Client: How does a nanobody grip a site where greasy helical side chains lie beside a strand and loops rich in charge? The target is 4a-hydroxytetrahydrobiopterin dehydratase from Burkholderiales.

Target sequence: MNAPHTSCDQHARVPVLDITAIATHLNRVPQWKIEDERLTRSFHFSTAAEAAVFVNRVAAMAESCNHHPRVDWWKRDVTLELYTHKSNGLTVRDFEFAETCDPLSEAIA

Starting nanobody: QVQLQESGGGLVQPGGSLRLSCAASGSTVSSLIVGWYRQPPGKQREWVATIRTSDTTNYADSVKGRFAISRDNAKNTVYLQMNDLKPEDTAVYYCNALHNKSLSWGQGTQVTVSS

Modelled complex:
Amino acid sequence: MNAPHTSCDQHARVPVLDITAIATHLNRVPQWKIEDERLTRSFHFSTAAEAAVFVNRVAAMAESCNHHPRVDWWKRDVTLELYTHKSNGLTVRDFEFAETCDPLSEAIA
Amino acid sequence: QVQLQESGGGLVQPGGSLRLSCAASGSTVSSLIVGWYRQPPGKQREWVATIRTSDTTNYADSVKGRFAISRDNAKNTVYLQMNDLKPEDTAVYYCNALHNKSLSWGQGTQVTVSS
């Protein structure tokens, strides 16, 4: 895989965001929502093969950033849930990851 | 849509205690992140405390050790226990909650700490 190295910062423990900070960061990712304290979005693809491509791209980014979403894939639908387990809450890293996922999904369509 | 209603504010002497309540409707409080904020006279609203769905709590340095946030799922209510109150704690106190994409605020309750 020769994809460009991401600029994700994975070395420092980042602070947990308070509720107003979370609401502000949601403006960066308007197609995402907070469900059960997880930053969540469902993606729908024209084919299951396209969904698989997306899942693989997400997995590659997760390894590069050492930040791993929960991935739930069924047929043509993929749901991602983001959370920073080390911090026991949502952090800017969750929003940065989400912000990168949106153009990944659009590049497949 | 989540609706929030604060209560329990009032006038108290320095060193006294109050318990604020944030009653939720439209969703179960156990599934919400709930925060307390305050707006002192003539100042911007500032964060006070948060309780997460895991019941993990966080506090602003200015209130740590004096304030405690807790959840009562049976009453669908979050509390802010405020002890050892000081004149600088005087403010309108607001609770908020985030559900889906929406931040909801209560209308606020006045706390006045005065000798």

Consultant: It has to cover nonpolar surface while offering partners to the polar groups it buries. The target's helix presents I19, T20, I22, A23 and L26, a strand carries K33, I34 and E35, and loops supply D18, E37 and N88. Numbering is sequential along each chain, not an antibody scheme. Every structure and outcome here comes from a prediction model, with nothing measured in a lab. Each variant is compared with the incumbent, the best design so far.

Client: What does T56→Y do in the binder's CDR2?

Consultant: Predicted affinity holds steady, so the starting design stays. Threonine hydrogen-bonds to target N88, whereas tyrosine only grazes it. Binder S54 gains a backbone hydrogen bond to target E37, which may compensate.

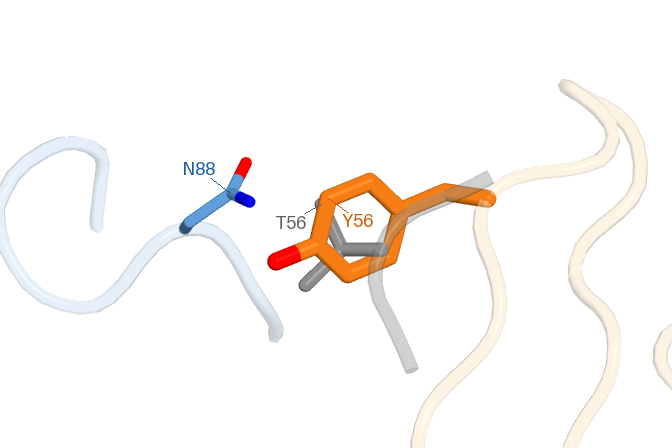
T56→Y beside target N88, with the old side chain gray, the new one orange and target residues blue. Dashes in these pictures mark polar contacts in a single prediction; the text counts only contacts that most of the models share.

Client: And R52→V + N100→S, in CDR2 and CDR3?

Consultant: The model finds this about as likely to bind, and neither change is kept. Valine still touches target E37 but cannot form arginine's salt bridge. Serine loses contact with target K33 while preserving the backbone hydrogen bond to I34. New contacts, from binder T50 to target I19 and binder S54 to target E37, may offset the losses.

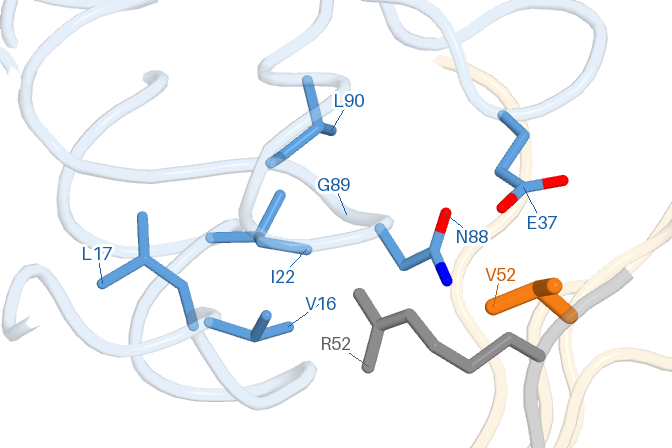
R52→V among target V16, E37 and N88.

Client: What about A97→M in CDR3?

Consultant: Predicted affinity is essentially unchanged. Both side chains merely skim target I19, so the extra length adds no packing. Alanine stays.

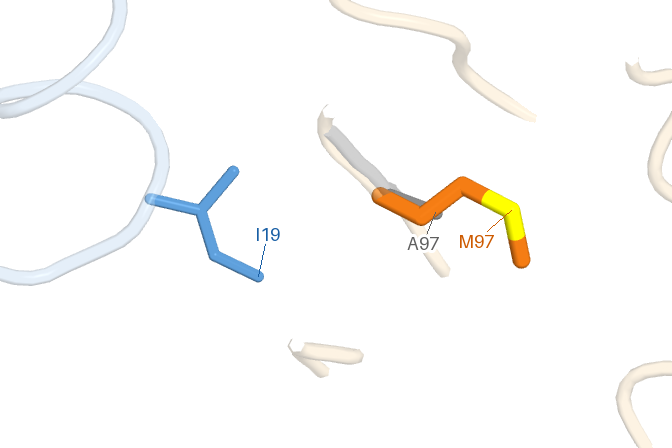
A97→M near target I19.

Client: How does I33→M fare in CDR1?

Consultant: Predicted affinity increases, making this the incumbent. Isoleucine lies against target I19 and E37, while methionine lies against I19 and I22. Its flexible, unbranched chain plausibly fits the greasy helix better. Binder Y37 also gains a hydrogen bond to target T20, and binder S54 bonds to target E37, although binder W105 loses contact with T20.

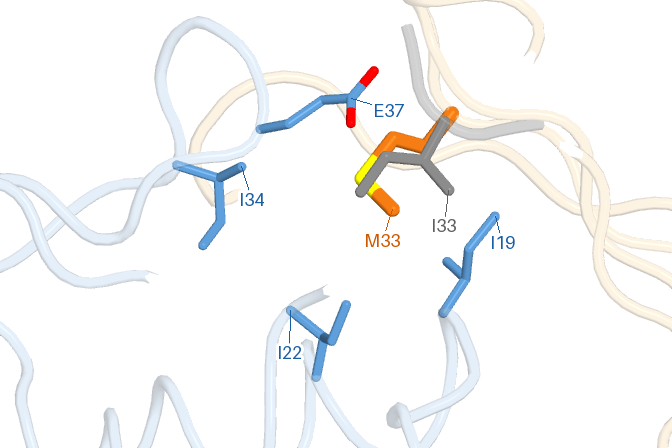
I33→M with target I19, I22, I34 and E37.

Client: Does S54→H in CDR2 matter?

Consultant: It leaves predicted affinity level, so serine remains. Histidine gives up serine's hydrogen bonds to target E37 and only brushes D36 and E37. Gains elsewhere, including a bond from binder R52 to target Y83, may balance that.

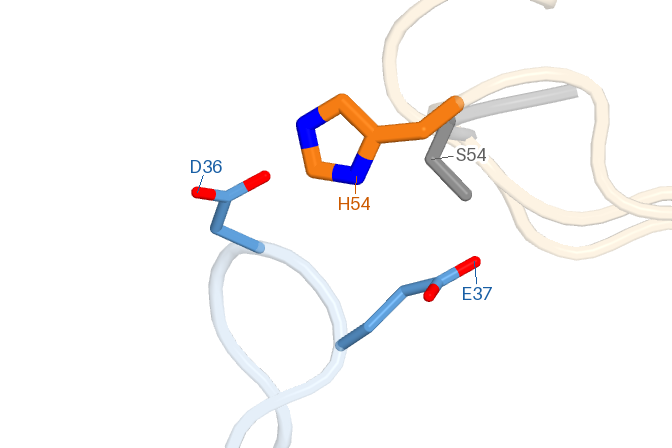
S54→H near target D36 and E37.

Client: What happens with V34→Y + N100→H, in CDR1 and CDR3?

Consultant: The variant is more likely to bind, by the model, and both changes carry forward. Tyrosine, like valine, hardly reaches target I19. In the outgoing incumbent, N100 has only glancing contact with target L26 and I34. Histidine rests against target K33, pairs backbones with I34 and hydrogen-bonds to E35. That suggests better engagement of the strand, but neither change is isolated, so neither can take the credit.

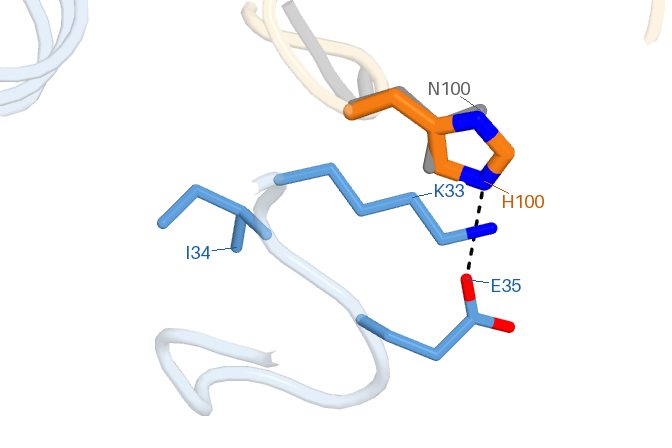
N100→H along target K33, I34 and E35.

Client: And R52→E + L98→K, in CDR2 and CDR3?

Consultant: Predicted affinity decreases sharply, and the pair is dropped. The model cannot place this variant reliably, so any explanation is inference. Glutamate would face the negative target E37, arginine's salt-bridge partner. Lysine would bring charge to where leucine covers target I19 and I22. Either could be responsible.

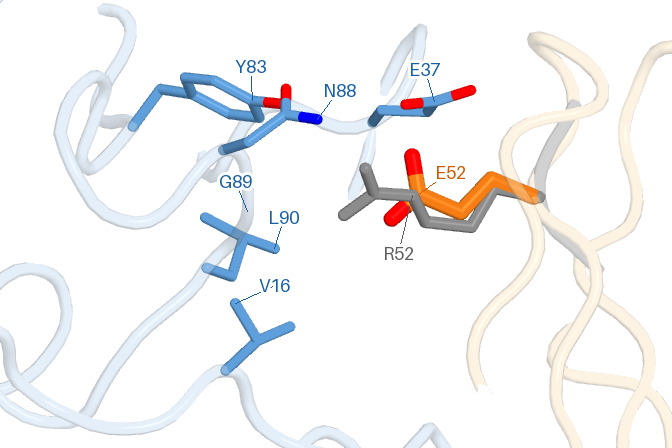
R52→E, laid onto the earlier design's pose, with target E37, Y83 and N88.

Client: What about R52→K alone?

Consultant: By the model it is less likely to bind, so arginine stays. Lysine keeps contact with target E37 and the hydrogen bond to the backbone of N88, but loses the salt bridge. Arginine's broad guanidinium group may serve both partners at once. The earlier valine variant tolerated losing that bridge, though, so its value seems to depend on context.

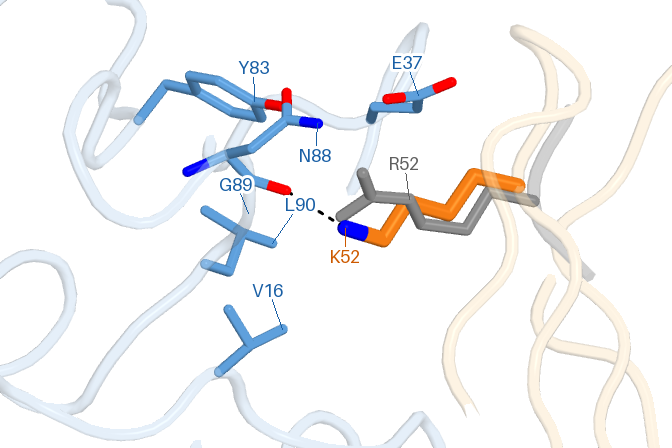
R52→K with target E37, Y83 and N88.

Client: How does L98→I turn out?

Consultant: Predicted affinity increases, and this becomes the incumbent. Leucine contacts target I19 and I22, whereas isoleucine reaches I19, A23 and I34, spanning helix and strand. Branching nearer the backbone probably suits that space. Binder Y37 gains a hydrogen bond to the backbone of target I19, and binder R52 one to target Y83. Meanwhile, binder S54 and H100 lose their bonds to target E37 and E35, respectively.

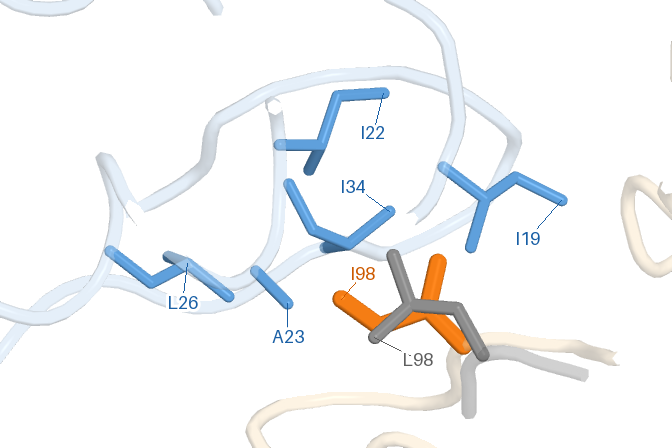
L98→I among target I19, I22, A23, L26 and I34.

Client: What does T53→N do in CDR2?

Consultant: It decreases predicted affinity, so threonine stays. Asparagine retains the backbone hydrogen bond to target E37 but not the one from threonine's hydroxyl. Neighbouring binder R52 also loses its salt bridge to E37 and its bond to target Y83. Threonine may help organize this polar cluster, and renewed bonds from binder S54 apparently cannot substitute.

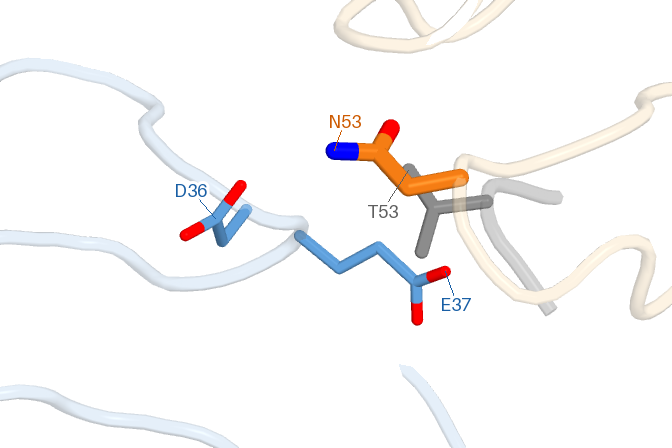
T53→N beside target D36 and E37.

Client: And the two together, R52→K + T53→N?

Consultant: The model rates the pair less likely to bind than the incumbent, which stands. The salt bridge and threonine's side-chain bond to target E37 both disappear, as does the bond to target Y83. Each change was unfavorable alone, and combining them brings no rescue.

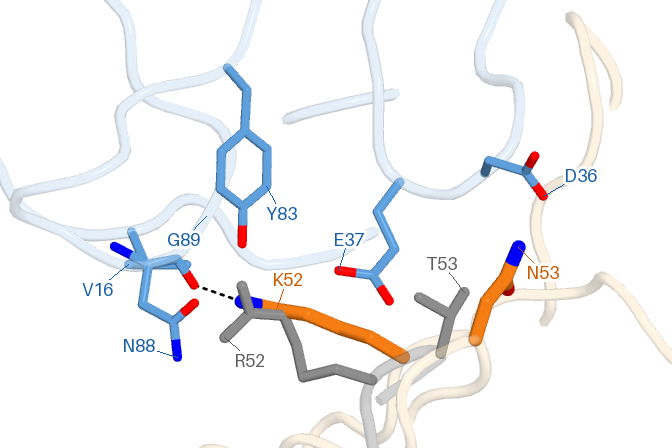
R52→K + T53→N with target E37, Y83 and N88.

Client: What about S54→R?

Consultant: Predicted affinity hardly moves, and the change is not kept. Serine now only skirts target E37. Arginine ends up near target R38, a like charge, perhaps tolerated because this position lies at the rim.

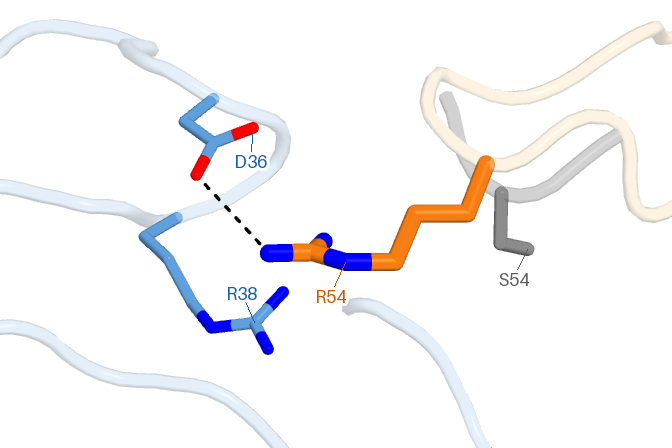
S54→R near target D36 and R38.

Client: How does I98→Y fare?

Consultant: It is far less likely to bind, by the model, so isoleucine remains. Tyrosine still meets target I19 and A23 but trades I34 for L26. The hydrogen bonds from binder Y37 to target I19 and from binder R52 to target Y83 also vanish. The ring is probably too bulky to seat between helix and strand.

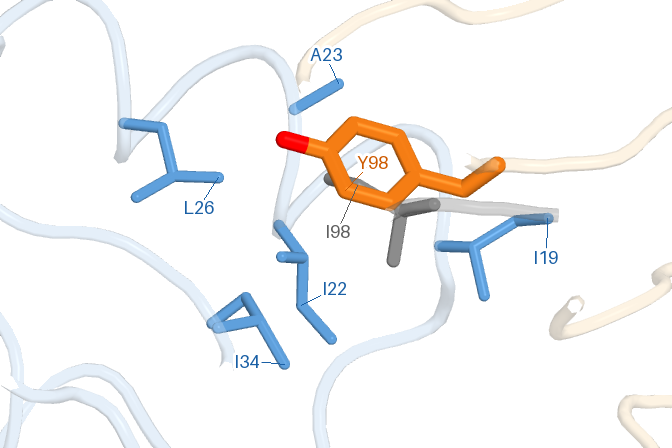
I98→Y among target I19, A23, L26 and I34.

Client: And T56→L?

Consultant: There is no real shift in predicted affinity, and threonine stays. Both residues sit at the fringe of target N88. Together with the tyrosine variant, this suggests the position contributes little.

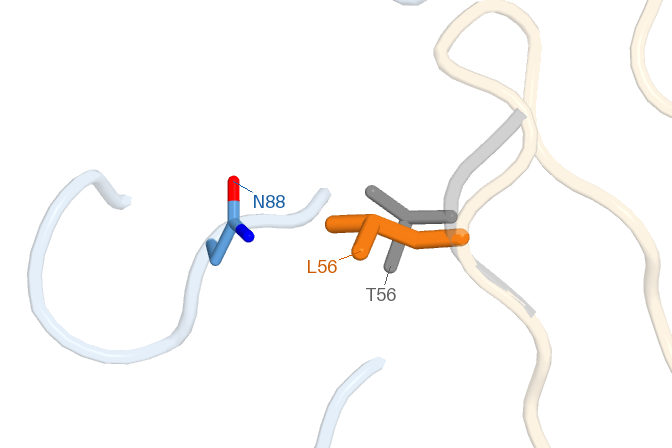
T56→L beside target N88.

Client: What comes of K101→L in CDR3?

Consultant: A large decrease in predicted affinity, so lysine is retained. Lysine hydrogen-bonds to the backbone of target P30 and lies along target K33. Leucine loses both and contacts target L26 instead. Lysine's long chain and amine seem to anchor the loop in a way that a new greasy contact cannot.

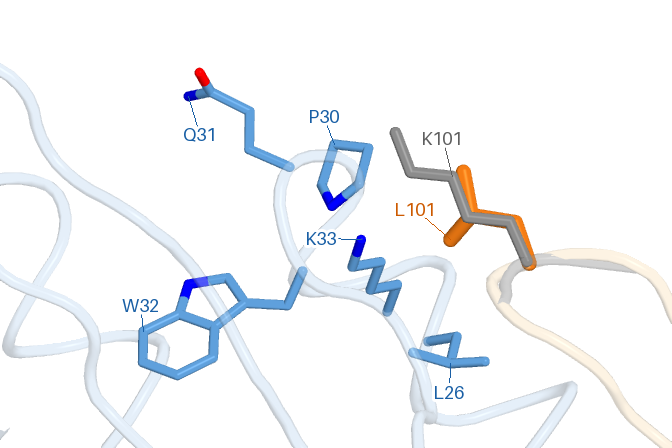
K101→L with target L26, P30 and K33.

Client: What about H100→F?

Consultant: The model finds it just about as likely to bind, and histidine stays. Phenylalanine keeps the contact with target K33 and the backbone pairing with I34, and also leans on E35. That pairing needs no particular side chain, which may explain the tolerance.

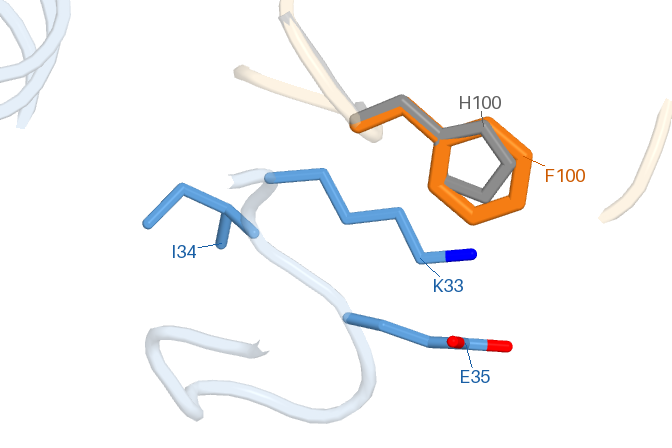
H100→F along target K33, I34 and E35.

Client: And G35→L + R52→S, in CDR1 and CDR2?

Consultant: Predicted affinity decreases steeply, and both are discarded. No trustworthy binding arrangement emerges. Glycine lies just within reach of target I19, where leucine might crowd the interface. Serine is probably too short for arginine's bonds to target E37, Y83 and N88. The two effects cannot be separated.

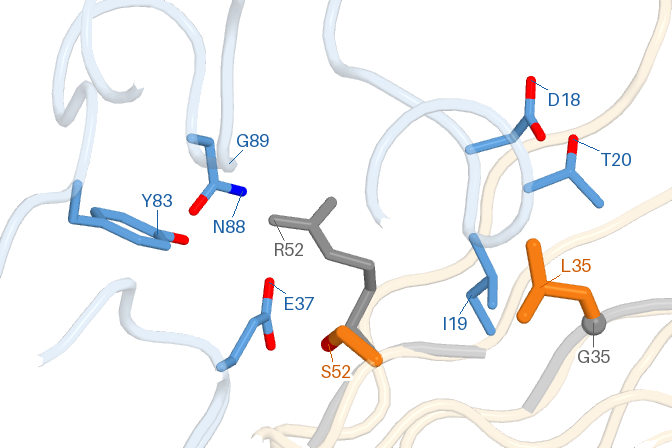
G35→L + R52→S, laid onto the earlier design's pose, with target I19, E37, Y83 and N88.

Client: What does H100→E do?

Consultant: Predicted affinity stays much the same, as does the incumbent. Glutamate keeps histidine's contacts and adds a salt bridge to target K33. Such a bridge may earn little when water competes for both charges.

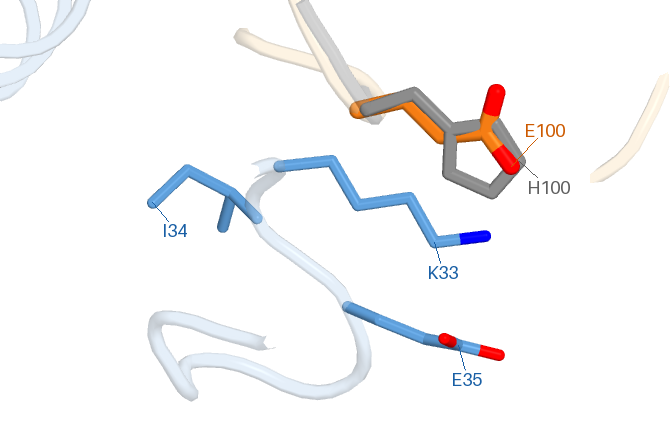
H100→E along target K33, I34 and E35.

Client: And I98→N?

Consultant: The variant is much less likely to bind, by the model, and is set aside. It has no dependable modelled position on the target. Asparagine is close to isoleucine in size, but its amide presumably suits the nonpolar side chains of target I19, A23 and I34 poorly.

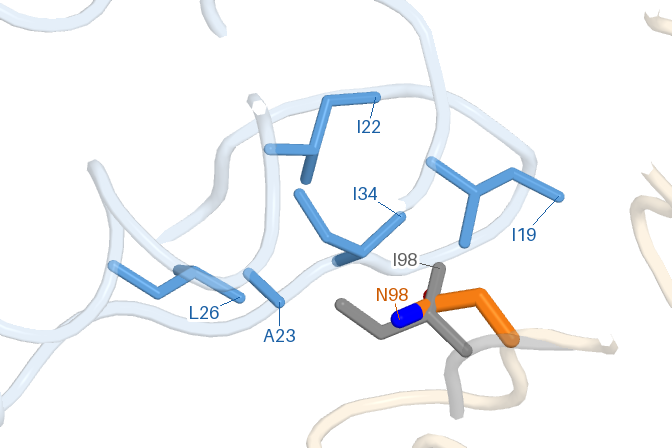
I98→N among target I19, A23 and I34.

Client: Which design is best overall?

Consultant: The one carrying I33→M + V34→Y + L98→I + N100→H. Its predicted affinity is far above that of the start, and its interface is modelled with confidence.

Final sequence: QVQLQESGGGLVQPGGSLRLSCAASGSTVSSLMYGWYRQPPGKQREWVATIRTSDTTNYADSVKGRFAISRDNAKNTVYLQMNDLKPEDTAVYYCNAIHHKSLSWGQGTQVTVSS

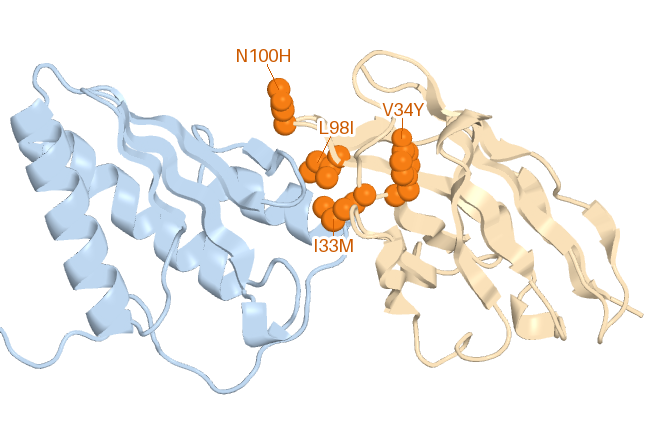
The final complex, with the target pale blue, the binder pale orange and side chains that differ from the start as orange spheres.

Client: So what does this target want from a binder?

Consultant: The predictions favor well-fitted aliphatic side chains on the helix: binder M33 against target I19, and binder I98 spanning target I19, A23 and I34. An aromatic ring or a polar amide at 98 is strongly disfavored.

Around target E37, they favor binder R52 for its salt bridge and hydrogen bonds, and binder T53 for its hydroxyl. Lysine and asparagine, respectively, are poorer substitutes. They also favor binder K101 reaching the backbone of target P30, where leucine is costly.

Binder position 100 pairs backbones with target I34 and accepts varied side chains, while binder positions 54, 56 and 97 tolerate the changes tried. Binder Y37, W47 and W105 cover target D18 and T20, and binder N96 and L103 touch the helix, but none is varied here. Acid at binder 52, charge at 98 and bulk at 35 look risky, though each appears only in a paired change.